Designing a Minibinder Against a Chromatiaceae Ferritin

The target is a ferritin from Chromatiaceae, modelled with this sequence: MATLADALQDAVEFERLSVRIYMDLATKVDSQVRPLLLRLVADSKADGEFLSDFAKSAELGKVPSPNLKFCLSDEASRQSVDPASLGDEPIEDDVLDYVEVREKLACNYYKYMLGQTRARPLQKLIVRLIETKSRHQEEVLSCSAALFLIF

The starting binder is a helical protein of 93 residues: EMSDEELREEFKEMLKEYIEEYKEYAKENGDDDDDDDEFGEELLELVDRLPSGGLSIVFKLFKKLADNVSDDDIKELLKKLKKFMKRIVNFYE

Here is the predicted structure of the unmutated complex.
């Protein structure tokens, strides 16, 4: 069981880790996958700031703290999402597989968190995070189509 | 103008032809693999699971690429197709 404050701080750390992972992967590819990774870096950085700002705000103290069954990092560990397995010269399709899994698990976690609260300021934050992760999944599809066409 | 059901069946029929062609080529070269039957079944199942918005696009792209594929490259094309379809299915499901 985790408090809301713990879950928000865990999500901040998850988004900050995404920045480092996607930035590192962006140095290893140089096709249409690289611009996607750079957008993910920017968006994950912004999302981490939104989460951190909420977690430090007076609004946190006004929101009932649900008992959450797990944090986002627990879900990431459970799915064994390890970017080191991609190596130093990753195949672009494998990078897209990694991104797809990571973005989808974050999206699903934020949907879970949305269902655990009726507090509107928190709901607005979470909906924004879900929209960002959904857009990233659409961008993975676009990159996948582009890679398929150059076969 | 084809319905989604008609388009899905046409796509599956075309895939069956390429799956059989790949299997015959692999057999002639001593590379017969029991996993090839399962791979073919997975491809066809994914076509059934594609949403309407993705079906016509995926089929059009596959036809364009398949017209120019060599016998040596058919399995790799089908592997890439499977990955692309699975991503679409995963997104909408």
């Amino acid at each position: 069981m985790a408090t809301l404050a713990d879950a928000l701080q865990d999500a901040v750390e998850f988004e900050r880790l995404s920045v480092r992972i996607y930035m590192d992967l962006a140095t290893k590819v140089d096709s249409q996958v690289r611009p996607l990774l750079l957008r993910l870096v920017a968006d994950s950085k912004a999302d981490g700031e939104f989460l951190s700002d909420f977690a430090k705000s007076a609004e946190l103290g006004k929101v009932p703290s649900p008992n959450l069954k797990f944090c986002l990092s627990d879900e990431a560990s459970r799915q064994s999402v390890d970017p080191a397995s991609l190596g130093d010269e990753p195949i672009e399709d494998d990078v897209l597989d990694y991104v797809e899994v990571r973005e989808k698990l974050a999206c699903n976690y934020y949907k879970y968190m949305l269902g655990q609260t009726r507090a509107r300021p928190l709901q607005k934050l979470i909906v924004r995070l879900i929209e960002t992760k959904s857009r990233h999944q659409e961008e993975v599809l676009s990159c996948s189509a582009a890679l398929f066409l150059i076969f | 103008e084809m319905s989604d059901e008609e388009l899905r069946e046409e796509f599956k029929e075309m895939l069956k032809e390429y799956i059989e062609e790949y299997k015959e080529y692999a057999k002639e070269n001593g590379d017969d693999d029991d996993d090839d039957d399962e791979f073919g079944e997975e491809l066809l199942e994914l076509v059934d699971r594609l949403p309407s918005g993705g079906l016509s696009i995926v089929f059009k792209l596959f036809k364009k690429l398949a017209d120019n594929v060599s016998d040596d490259d058919i399995k790799e094309l089908l592997k890439k197709l499977k990955k692309f379809m699975k991503r679409i299915v995963n997104f909408y499901e």

The site is mostly helical and has two chemical characters. Target Asp93, Asp97 and Glu100 form an acidic patch, while target Leu141, Ala145, Phe148, Leu149 and the loop residue Phe151 form a hydrophobic strip. The binder meets the site with its third and fourth helices. Every structure and binding outcome described here is a computed prediction rather than a measurement. Each mutant is made from, and compared with, the best design so far, called the incumbent.

The first mutant changes binder Lys80 to Ser, and the modelled interface improves. In helix 4, the lysine forms a salt bridge with target Asp93 and lies against Phe148 and Phe151, whereas serine keeps only Phe148. That bridge is evidently dispensable, perhaps because holding a long, charged chain beside aromatic rings costs more than it returns. This mutant becomes the incumbent.

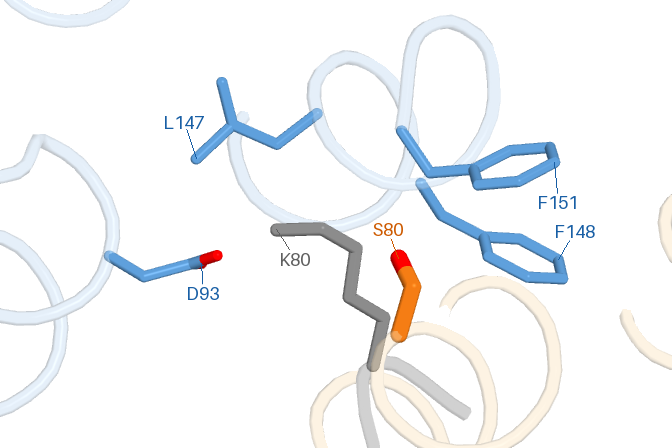
Binder Lys80 to Ser, with the old side chain gray, the new one orange, and target Asp93, Leu147, Phe148 and Phe151 blue. In every panel, a dashed line is a polar contact in that particular model; the discussion ignores those that don't recur across predictions.

Binder Phe84 to Leu, also in helix 4, is predicted to be harmful. Both side chains meet target Ser144, Ala145 and Phe148, though the smaller leucine may fill the space less well. Elsewhere, target Phe151 loses binder Leu65 and gains binder Asp73 and Glu76. The incumbent stays.

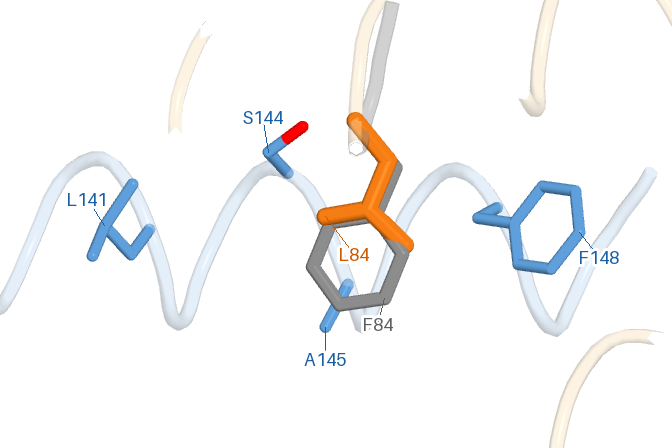
Binder Phe84 to Leu beside target Leu141, Ser144, Ala145 and Phe148.

The next mutant combines binder Leu61 to Met, Asp73 to Lys, Leu77 to Met and Phe84 to Leu, and it is predicted to bind more tightly. Met61, in helix 3, keeps target Phe148 and Leu149 and adds Ala145. Met77, in helix 4, gives up Phe148 but keeps Phe151, which loop position 73 only grazes before and after. Leu84 retains the partners of phenylalanine. Binder Ile88 now reaches target Leu141, binder Arg87 reaches Glu100, and binder Glu76 reaches Phe151. No single mutation can take the credit, but one that is unfavorable alone can clearly belong to a favorable combination. All four are carried forward.

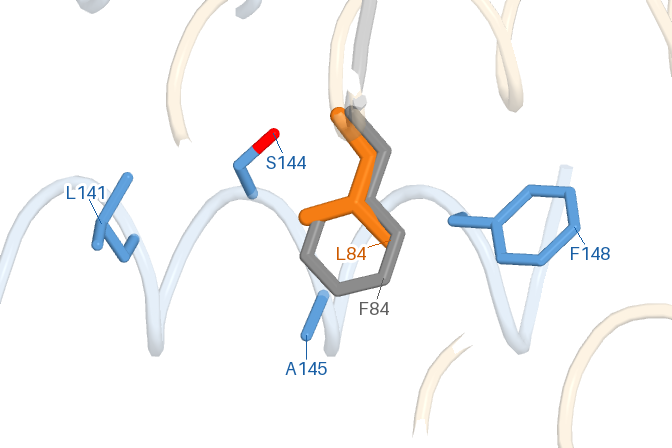
Binder Phe84 to Leu in the combined mutant, with target Leu141, Ser144, Ala145 and Phe148.

With binder Met77 to Ile, computed binding goes down. Either residue touches target Phe151, but binder Leu65 loses target Leu149. Isoleucine branches close to the backbone and may nudge the neighboring helix. Met77 is retained.

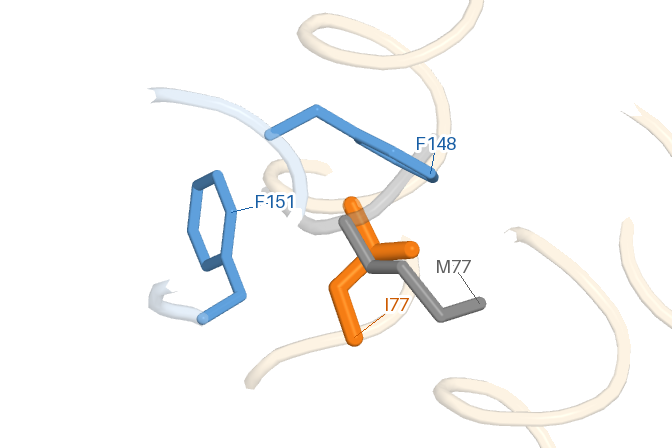
Binder Met77 to Ile near target Phe148 and Phe151.

Changing binder Phe91 to Leu makes the design less likely to bind, by the model. At the end of helix 4, leucine still meets target Gln137, Glu138 and Leu141, while binder Arg87 loses target Glu100. The broad ring probably covers this surface better, and it stays.

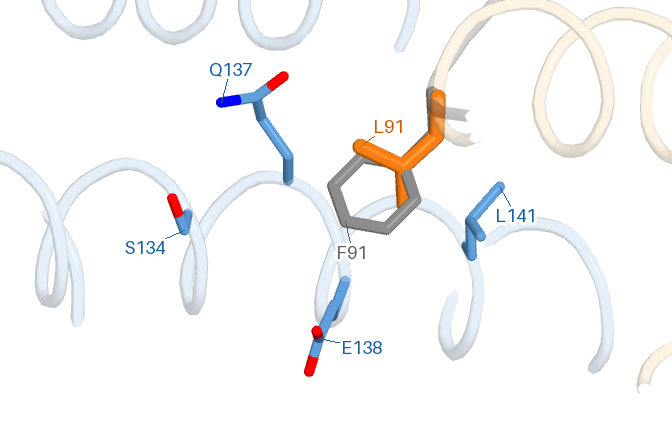
Binder Phe91 to Leu with target Ser134, Gln137, Glu138 and Leu141.

Binder Arg87 to Asn is predicted to be very harmful. From helix 4, arginine forms salt bridges with target Asp93 and Asp97, hydrogen bonds to Ser144 and the Asp93 backbone, and rests against Leu96, Glu100 and Ser144. The mutant cannot be placed reliably on the target, so its contacts are unknown. A short, neutral side chain presumably lacks the reach and charge that this network needs. Arg87 stays.

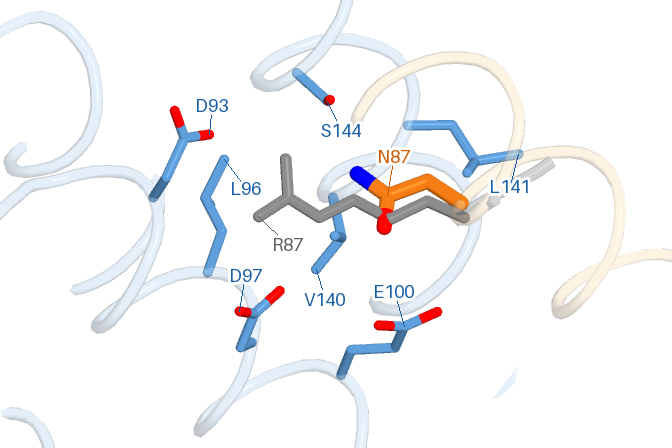
Binder Arg87 to Asn, overlaid on the incumbent's pose, with target Asp93, Leu96, Asp97, Glu100 and Ser144.

When binder Phe62 changes to Ile in helix 3, the modelled interface deteriorates. Phenylalanine only brushes target Phe148 and isoleucine makes firmer contact, but binder Leu65 loses target Leu149. The local gain may come at the expense of nearby packing, and the mutation is dropped.

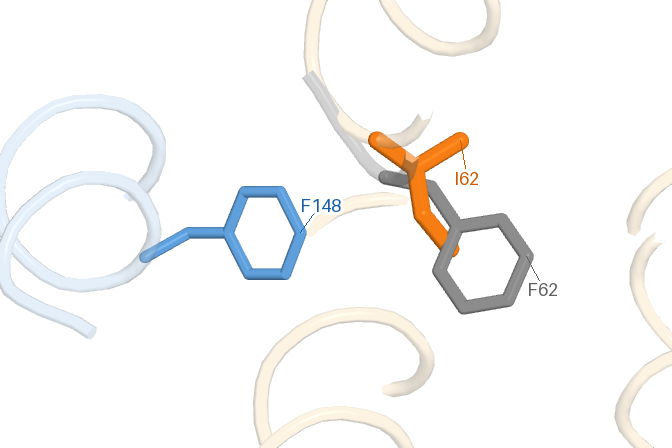
Binder Phe62 to Ile next to target Phe148.

Binder Glu76 to Ala sends computed binding up. The glutamate lies against target Phe151, which alanine hardly reaches, so the contacts do not explain the gain. Possibly it helps to remove a negative charge near a hydrophobic patch, or alanine steadies helix 4. This mutant is the new incumbent.

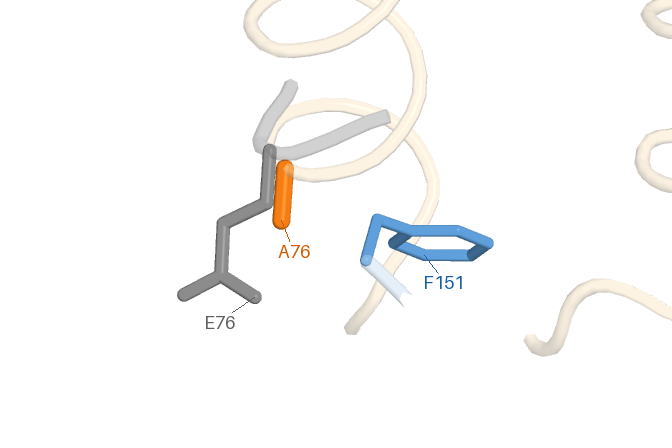
Binder Glu76 to Ala beside target Phe151.

The mutant carrying binder Arg87 to Ile is far less likely to bind, by the model. No dependable bound arrangement emerges. Isoleucine can supply neither the salt bridges to target Asp93 and Asp97 nor the hydrogen bond to Ser144, which suggests that hydrophobic bulk is no substitute for them. The incumbent stands.

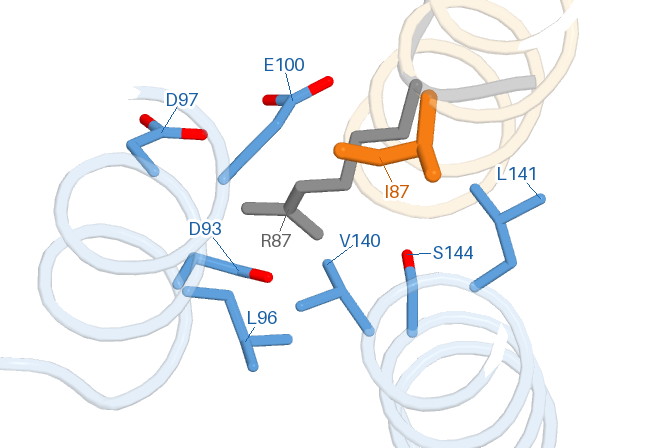
Binder Arg87 to Ile, superimposed on the incumbent's pose, with target Asp93, Leu96, Asp97 and Ser144.

With binder Lys83 to His, computed binding goes down sharply. This helix 4 position still touches target Asp93 but loses its salt bridge to Asp97, probably because histidine is shorter and mostly uncharged. Binder Val69 also loses target Phe151, and binder Ile88 loses Leu141. Lys83 is kept, and the contrast with Lys80 shows that lysines forming salt bridges can differ greatly in value.

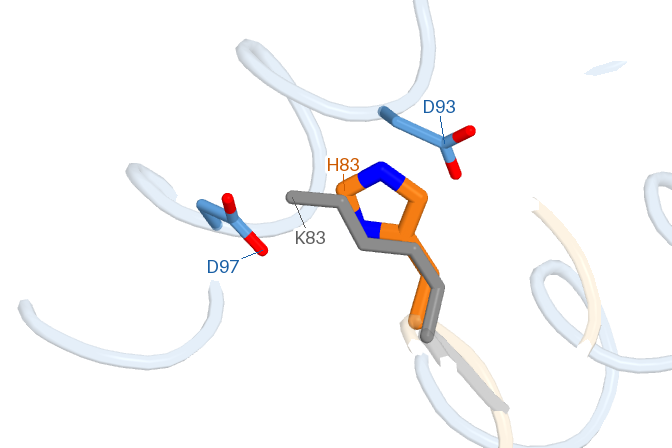
Binder Lys83 to His facing target Asp93 and Asp97.

Together, binder Lys63 to Met, Leu65 to Thr, Lys73 to Glu and Ser80 to Arg leave computed binding about the same. Position 63 makes no lasting target contact, and position 73 still only skims target Phe151. Thr65 keeps Phe148 but loses Leu149 and Phe151. Arg80 adds a salt bridge to target Asp93, a hydrogen bond to the Leu147 backbone, and contact with Leu147 and Phe151. Binder Met77 gains target Phe148, while binder Ile88 loses Leu141. Gains and losses may cancel, and none of these mutations is adopted.

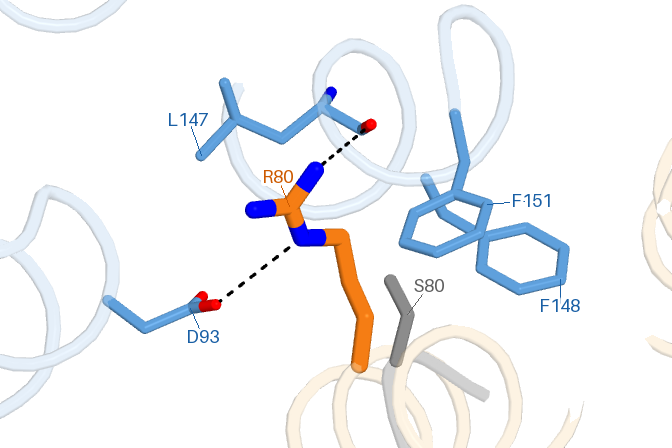
Binder Ser80 to Arg with target Asp93, Leu147, Phe148 and Phe151.

Binder Ile88 to Thr gives a design predicted to bind much more weakly. From helix 4, isoleucine sits against target Leu141, which the smaller, polar threonine scarcely touches. Binder Val69 also loses target Phe151. A modest-looking hydrophobic contact thus appears to matter greatly, and Ile88 remains.

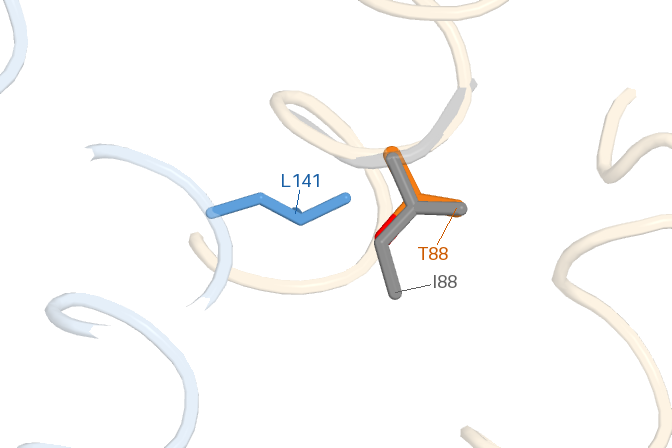
Binder Ile88 to Thr beside target Leu141.

Binder Phe59 to Tyr is predicted to be harmless, with no clear benefit. This helix 3 position has no persistent target contact with either ring, so the added hydroxyl probably has little to act on. The incumbent is unchanged.

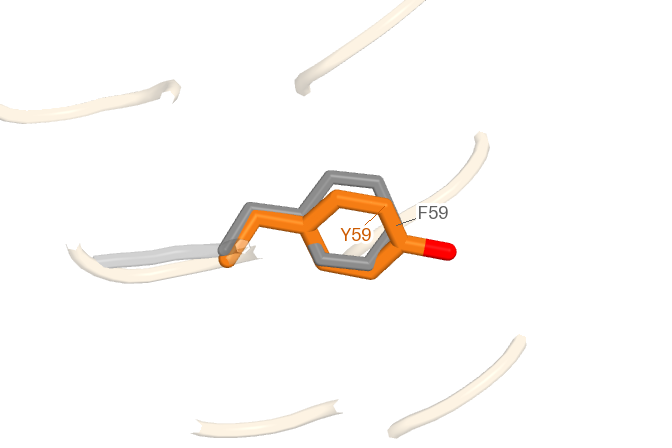
Binder Phe59 to Tyr, with no target residue near enough to draw.

After binder Leu65 to Met, the modelled interface deteriorates. Both residues contact target Phe148, Leu149 and Phe151. Target Phe151 trades binder Val69 for Lys73, and binder Met77 gains Phe148. These shifts offer no clear explanation, although the less flexible leucine may fit better. Leu65 stays.

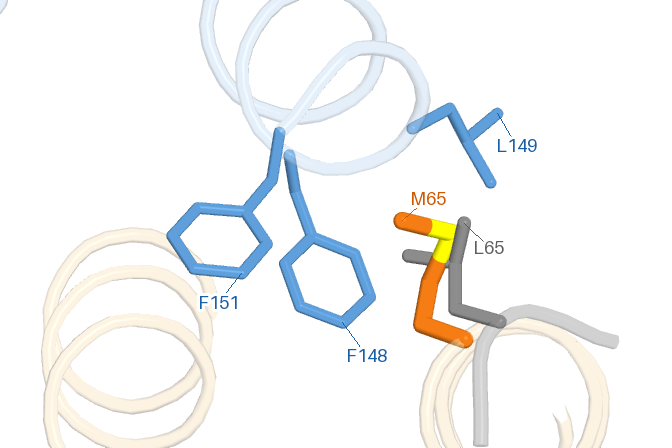
Binder Leu65 to Met among target Phe148, Leu149 and Phe151.

Combining binder Leu7 to Ala, Phe39 to Leu, Leu65 to Thr and Arg87 to Ile is predicted to be very harmful. Positions 7 and 39, in helices 1 and 2, make no sustained target contact, and Thr65 loses target Leu149. Ile87 lies against target Leu96, Glu100, Val140 and Leu141 without any of arginine's polar bonds. Binder Ser80 leaves target Phe148 for Phe151 and a hydrogen bond to Asp93, while binder Met77 gains Phe148 and binder Val69 loses Phe151. Losing Arg87 is a likely cause, given its effect alone, though the other mutations may contribute. The mutant is discarded.

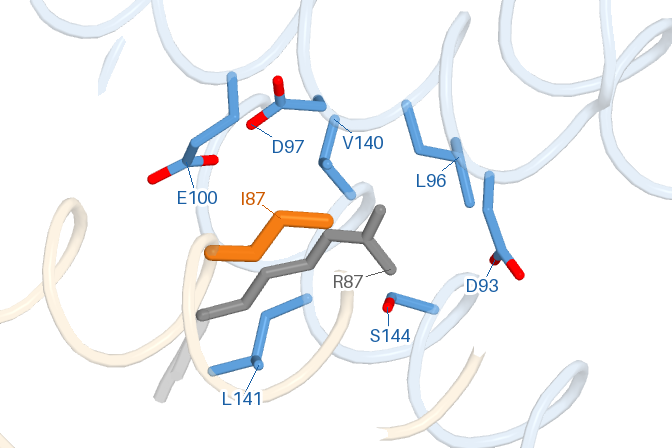
Binder Arg87 to Ile in the combined mutant, with target Asp93, Leu96, Asp97, Glu100, Val140 and Leu141.

The best design overall carries Leu61 to Met, Asp73 to Lys, Glu76 to Ala, Leu77 to Met, Lys80 to Ser and Phe84 to Leu. Its interface is modelled with confidence, and it is predicted to be far more likely to bind than the starting design.

Its sequence is: EMSDEELREEFKEMLKEYIEEYKEYAKENGDDDDDDDEFGEELLELVDRLPSGGLSIVFKMFKKLADNVSDDKIKAMLKSLKKLMKRIVNFYE

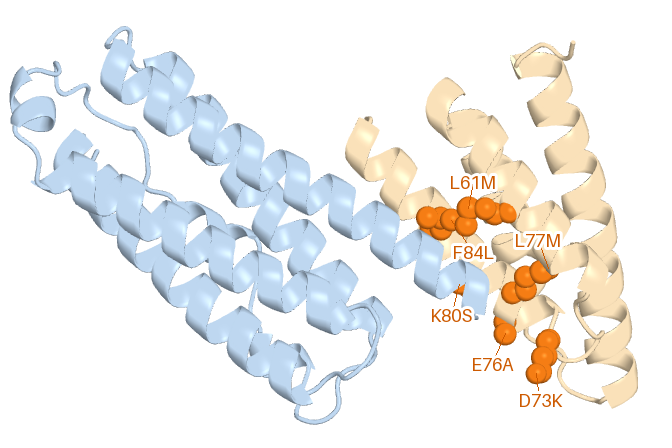
The final complex, with the target pale blue, the binder pale orange, and side chains that differ from the start as orange spheres.

At this target's acidic patch, the predictions favor long, positive binder side chains: Arg87 for target Asp93 and Asp97, and Lys83 for Asp97. Along the hydrophobic strip, they favor binder Ile88 and Phe91 against target Leu141, and binder Leu65 against Phe148, Leu149 and Phe151. Binder Met61, Val69, Met77, Leu81 and Leu84 complete that surface, although the methionines and Leu84 enter only as part of a group. Small, neutral residues are preferred to the original charged ones at binder positions 76 and 80.

The predictions most strongly disfavor shortening and neutralizing binder positions 83 and 87, or placing polar threonine at 88. They also disfavor conservative-looking swaps to Ile at 62 or 77, Met at 65, Leu at 91, and Leu at 84 on its own, so keeping or adding a contact is no assurance of a better modelled fit.